# Changing a nanobody against an MmcQ/YjbR family protein

The target is the MmcQ/YjbR family DNA-binding protein of Stomatobaculum longum.

Target sequence: MTRQELFVLAQQKYGTAPEYPWQDDNAVLRRKDNEKWYAVVLKVAASKLGLTETGEIELLNVKCDPVLLASLRTQAGYFPAYHMNKEKWLSVCLGAPALDAAIADLLALSYELTGPKKRG

Starting nanobody, numbered sequentially: QVQLVESGGGLVQPGRSLRLSCAASGYDIRIIDMAWYRQAPGKQRELVASITPRGSTDYADSVKGRFTISRDNGKNTVYLQMNSLKPEDTAVYYCNVSDTSYWGQGTQVTVSS

Structure prediction before any mutation:
Amino acid sequence: MTRQELFVLAQQKYGTAPEYPWQDDNAVLRRKDNEKWYAVVLKVAASKLGLTETGEIELLNVKCDPVLLASLRTQAGYFPAYHMNKEKWLSVCLGAPALDAAIADLLALSYELTGPKKRG
Amino acid sequence: QVQLVESGGGLVQPGRSLRLSCAASGYDIRIIDMAWYRQAPGKQRELVASITPRGSTDYADSVKGRFTISRDNGKNTVYLQMNSLKPEDTAVYYCNVSDTSYWGQGTQVTVSS
């Protein structure tokens, strides 16, 4: 899934467009109702992730529950969150079609976890 | 580049007030949450107050009614007004943006007679 495909998916599902809090290509997706960030898209040097490749890769940060986060971060294509709270966020690689279904599910989970809290 | 700079801490007597400031640079403040955390020696860092871009606030129970978070988007700055300070408010206070891993250096608040 590419960055562009992710943004199309988010617009279709949640009516949100990317915003750029660092005034560069690094983007966030925010819920319209409570303004919470539910996705962060970063360009990261591969070497910063412990990879031997040169160049940059794109990461999607999503909020994730602790059990799923602990399980997934040991799998290929996942990392401890880059630049986000590693206890609550998970990084997953963009650009790999094999991860498309997982990314869609993780995005939906992050959107749910960032929703308004209800008491009652 | 991104930077958070806390200021306004100090040594004060119980019952007095302090106002903390956090200057945020490298961010579009209009789309970020701002938060104050504090950490006492030997304790975990805890959330004190947060404020959304639209001004919605949330507070830890221990500070409700005494502390007020506010923001000045024109100055890229968030404030924490701390009234009726108690010895248990003694900590290093940090600001944070939208649950990122970026932190400032912190500002020490010491409440002691």

Every structure and binding outcome here is a computational prediction rather than an experimental observation.

## I32S

The binder's I32, in CDR1, rests against target W37. Does I32S do anything to binding at all?

Yes, it strengthens predicted binding, and this design becomes the parent for subsequent changes. S32 only grazes W37, but binder Y27 gains target P21 and W37, while some CDR2 and CDR3 contacts lapse. The smaller side chain may let CDR1 settle closer.

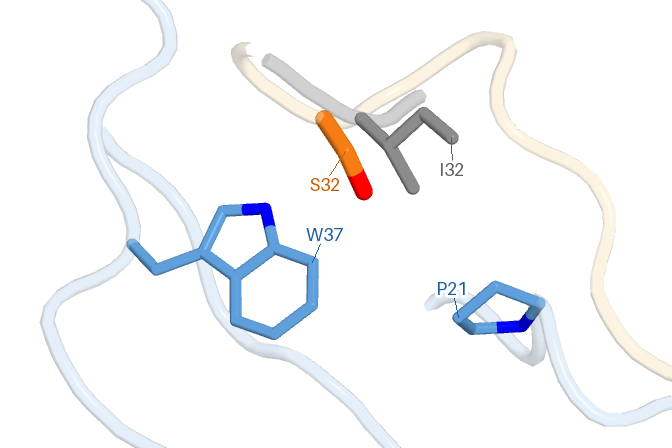
I32S, with the old side chain gray, the new one orange, and target P21 and W37 blue. The close-ups each come from a single predicted structure, whose polar contacts are dashed; the description keeps to bonds found in a majority of the models.

## R54H

In CDR2, binder R54 forms a salt bridge with target E35 and hydrogen-bonds to the target backbone at K32 and D33. Does R54H improve complementarity?

No, modelled binding is about unchanged, and the parent stays. H54 has only a hydrogen bond to E35, which suggests that arginine's charge and reach are dispensable here.

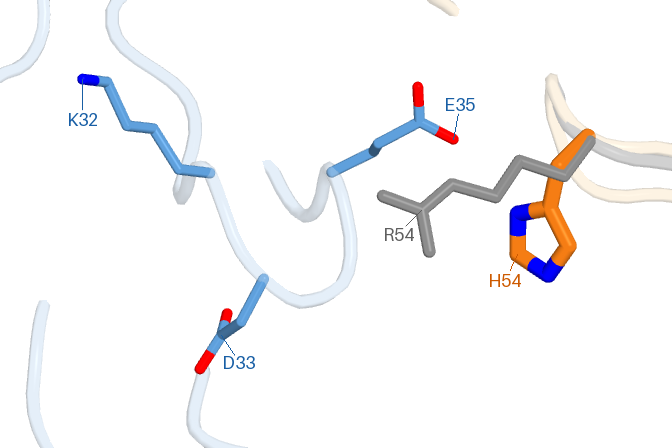
R54H beside target K32, D33 and E35.

## D28Y+I31V+Y102S

Binder D28 contacts target P21, I31 nestles among target E19, P21, V28, R30 and W37, and CDR3's Y102 lies against target W22 and H83. What does D28Y+I31V+Y102S mean for target engagement?

Predicted engagement is far weaker, so the parent is kept. The binder cannot be placed reliably. Lost packing at 31 and 102 could contribute, but no single change can be blamed.

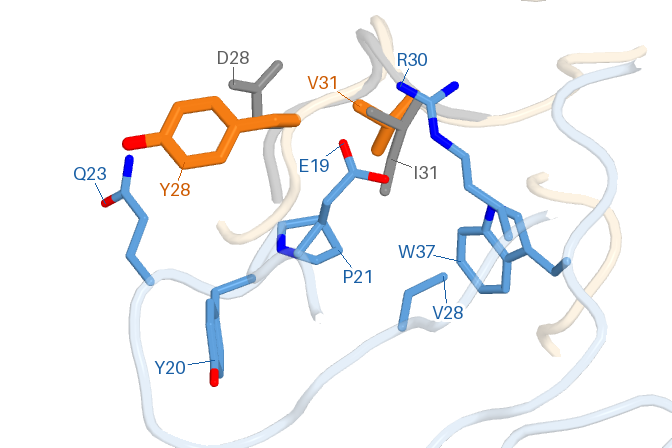
I31V and D28Y laid onto the parent's pose, near target E19, P21, R30 and W37.

## S32L

Binder S32 just brushes target W37. Is S32L bad news for binding?

Yes, computed binding is much worse, and serine stays. No dependable binding arrangement emerges. Since serine also outperforms isoleucine, a bulky aliphatic side chain probably crowds this spot.

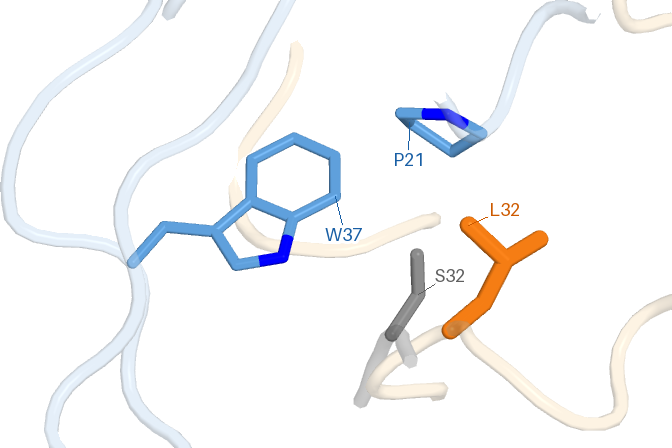
S32L beside target P21 and W37.

## P53T

Binder P53, in CDR2, makes only glancing contact with target R30 and E35. Does P53T affect binding at all?

Yes, predicted binding strengthens, and T53 joins the parent. It hydrogen-bonds to E35. Proline has no hydrogen-bond donor, so threonine is plausibly the better partner for this acidic loop residue.

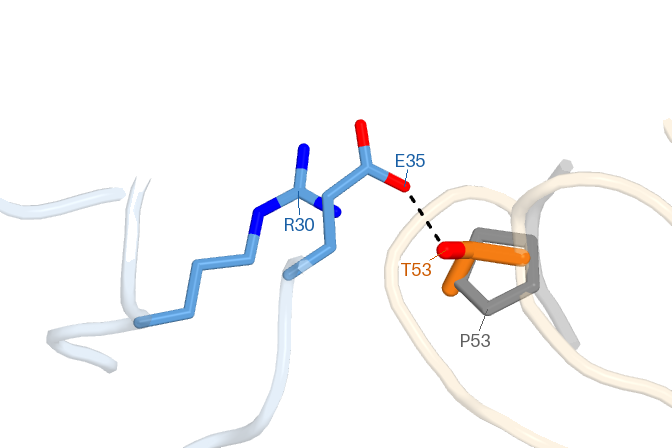
P53T beside target R30 and E35.

## S101E

In CDR3, binder S101 leans on target H83 and hydrogen-bonds to its backbone. Does S101E make the surfaces more complementary?

Yes, modelled binding improves, and the change is carried forward. E101 gives up serine's side-chain hydrogen bond but keeps the one between backbones, packs against target H83 and M84, and forms a salt bridge with target K86. That charge pairing probably drives the gain.

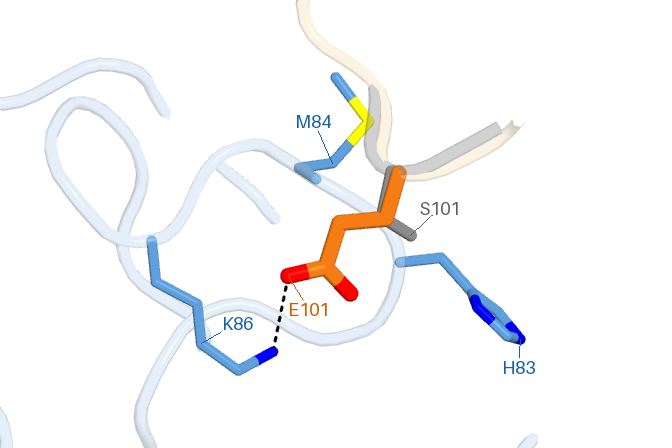
S101E beside target H83, M84 and K86.

## T53R

Binder T53 hydrogen-bonds to target E35. What consequence would you predict for T53R?

Engagement is expected to be far weaker, so threonine remains. The complex is too uncertain for its contacts to explain why. Arginine's charge should suit E35, but its length may not fit, and nearby target R30 could repel it.

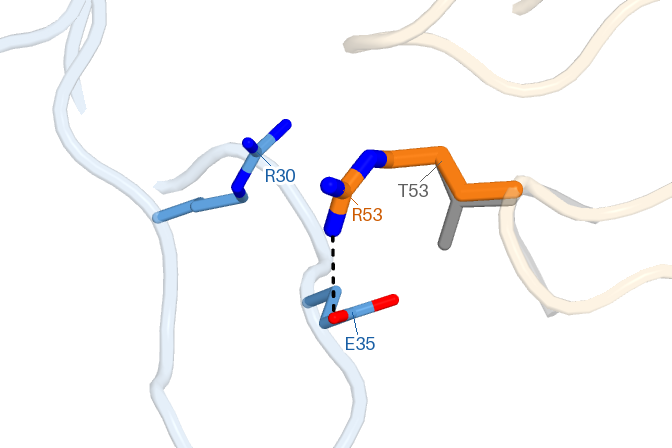
T53R beside target R30 and E35.

## I31Y

Binder I31 touches target E19, P21, V28, R30 and W37, and its backbone hydrogen-bonds to W37. Does I31Y spell trouble for binding?

No, the prediction is good news, and Y31 enters the parent. It retains the backbone bond and the packing against E19 and P21, while binder S32 now settles against target W37 and T53 against target E35. Tyrosine loses some of isoleucine's contacts, so the benefit may come from better seating of its neighbours.

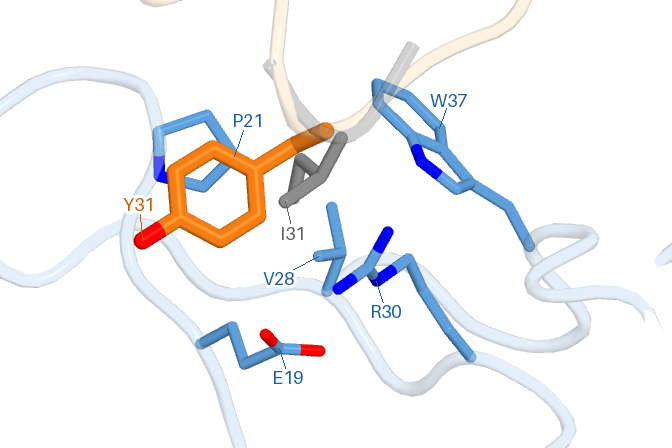
I31Y among target E19, P21, V28, R30 and W37.

## Y102R

Binder Y102 lies against target W22 and H83 and hydrogen-bonds to W22. Does Y102R make any difference to binding?

Yes, it greatly weakens predicted binding and is dropped. R102 hydrogen-bonds to H83 but loses the packing against both rings, and binder D28 stops packing against target P21. A polar contact apparently cannot replace an aromatic face here.

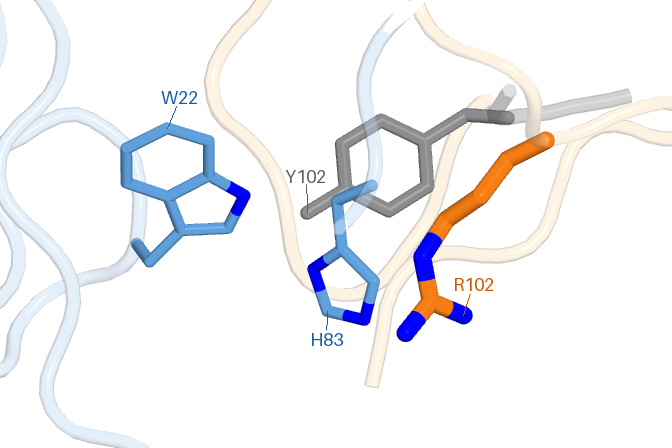
Y102R beside target W22 and H83.

## Y102T

Binder Y102 presents a ring and a hydroxyl to target W22 and H83. Does Y102T, with its hydroxyl on a short side chain, improve the fit?

No, computed binding worsens sharply, and the parent stands. No trustworthy pose is found. Threonine is probably too small to cover the two target rings as tyrosine does.

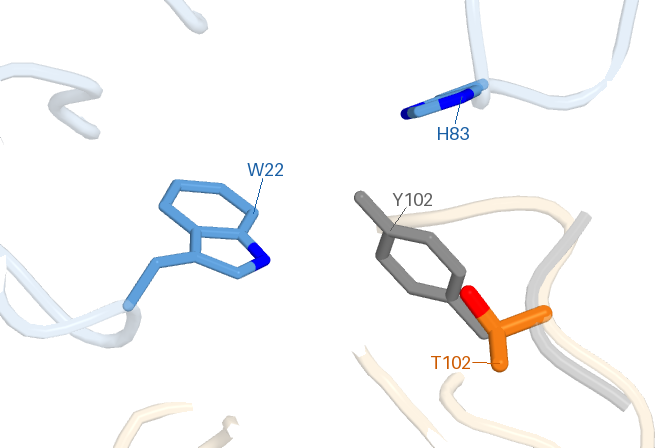
Y102T laid onto the parent's pose, beside target W22 and H83.

## D28G+S32D+D33S

In the binder's CDR1, D28 touches target P21, S32 touches target W37, and D33 forms a salt bridge with target K36. How should D28G+S32D+D33S affect engagement?

It is predicted to be much weaker, and none of the changes is kept. G28 holds only its backbone bond to P21, D32 still meets W37, and S33 has no lasting target contact. Losing the K36 salt bridge is a plausible cause, despite a new one between binder D99 and target K88, but the changes are not tested separately.

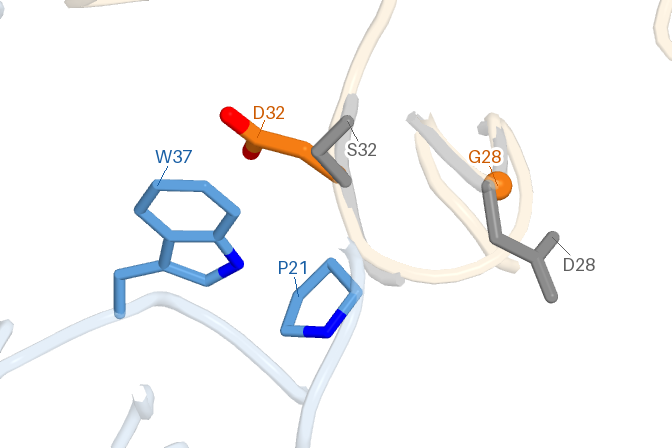
D28G and S32D beside target P21 and W37.

## Y27I+D28S+Y102F

Binder Y27 contacts target P21, W22 and W37, D28 contacts target P21, and Y102 contacts target W22 and H83. Is Y27I+D28S+Y102F bad news for the binder?

No, modelled binding improves, and this design becomes the parent. I27 packs against P21 and W22, S28 keeps the backbone bond to P21, and F102 covers W22 and H83 without tyrosine's hydrogen bond. The ring at 102 therefore seems to matter more than the hydroxyl. The contacts do not explain the gain, and no one change can take the credit.

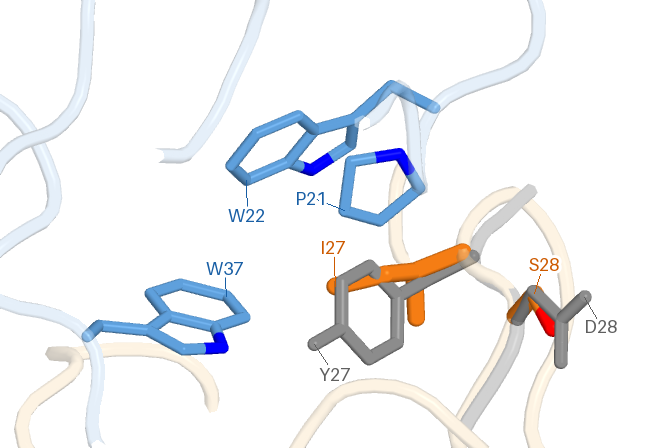
Y27I and D28S beside target P21, W22 and W37.

## T53N

Binder T53 both rests against and hydrogen-bonds to target E35. Does T53N improve complementarity there?

No, predicted binding worsens, and T53 is retained. N53 still lies against E35 but bonds to its backbone instead. Threonine's compact shape may position a donor better for the acidic side chain.

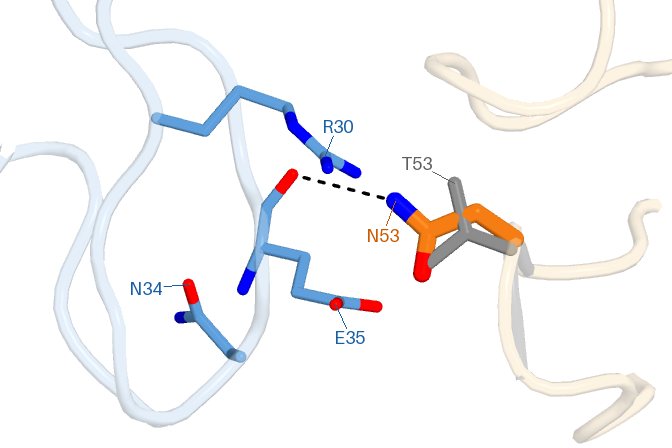
T53N beside target R30, N34 and E35.

## S28G+R54S+F102Q

Binder S28 bonds to the backbone of target P21, R54 engages target K32, D33 and E35, and F102 covers target W22 and H83. What follows for engagement from S28G+R54S+F102Q?

Computed engagement falls steeply, leaving the parent in place. The binder's position is uncertain. The result fits the other losses of the ring at 102, though the changes at 28 and 54 may contribute.

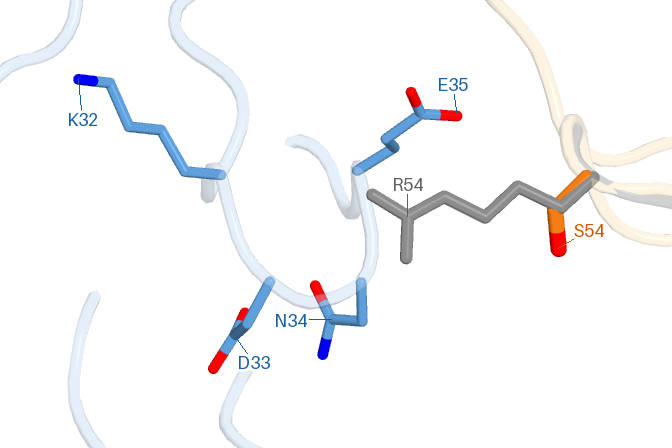
R54S laid onto the parent's pose, near target K32, D33, N34 and E35.

## G26V

Binder G26, in CDR1, skims target P21 and W22. Does G26V do anything to binding?

Not really: it is predicted to be about neutral, and glycine stays. V26 is just as loosely in touch with those residues, suggesting a peripheral position where added bulk finds little to grip.

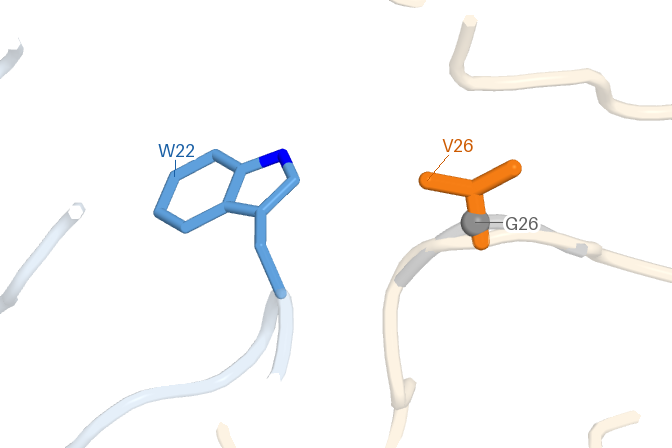
G26V beside target W22.

## I27V+Y31V+D33E

Binder I27 touches target P21 and W22, Y31 contacts target E19, P21 and W37, and D33 pairs with target K36. Does I27V+Y31V+D33E bode ill for binding?

Yes, modelled binding is far worse, and the parent is unchanged. V27 and E33 keep their partners, while V31 trades target E19 for R30. Despite some new CDR3 contacts, binder S32, D99 and F102 lose their packing against target W37, W89 and W22, respectively. Together the changes may shift the binder off these tryptophans.

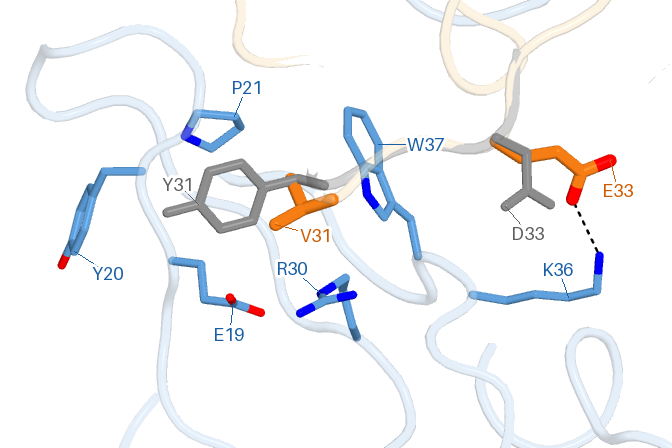
Y31V and D33E near target E19, P21, R30, K36 and W37.

## What this target wants

The best design carries Y27I+D28S+I31Y+I32S+P53T+S101E+Y102F. It is predicted to bind far better than the starting nanobody, with a confidently modelled interface.

Its sequence: QVQLVESGGGLVQPGRSLRLSCAASGISIRYSDMAWYRQAPGKQRELVASITTRGSTDYADSVKGRFTISRDNGKNTVYLQMNSLKPEDTAVYYCNVSDTEFWGQGTQVTVSS

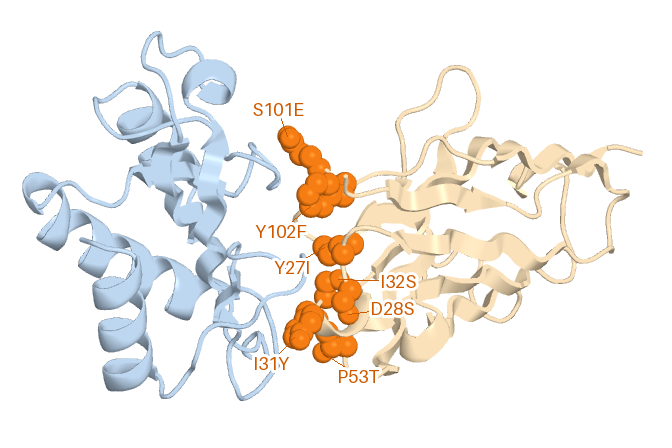
The whole final complex, with the target pale blue, the binder pale orange, and side chains that differ from the start as orange spheres.

In CDR1, the predictions favor hydrophobic packing from binder position 27 onto target P21 and W22, tyrosine at 31 against target E19 and P21, and a small serine at 32 beside target W37. The favored design also keeps a backbone bond from 28 to target P21 and an aspartate at 33 opposite target K36.

In CDR2, they favor hydrogen-bond donors facing target E35. Threonine does best among the residues tried at binder position 53, while arginine and histidine serve about equally at 54.

In CDR3, they favor glutamate at binder position 101, paired with target K86, and an aromatic ring at 102 against target W22 and H83. Backbone bonds from binder 99 and 101 to target N85 and H83 hold this loop in the model.

The predictions argue against bulky aliphatic residues at 32, arginine or asparagine at 53, and removing the ring at 102. Valine at 31 and replacements for binder D33 also warrant caution, although they appear only alongside other changes.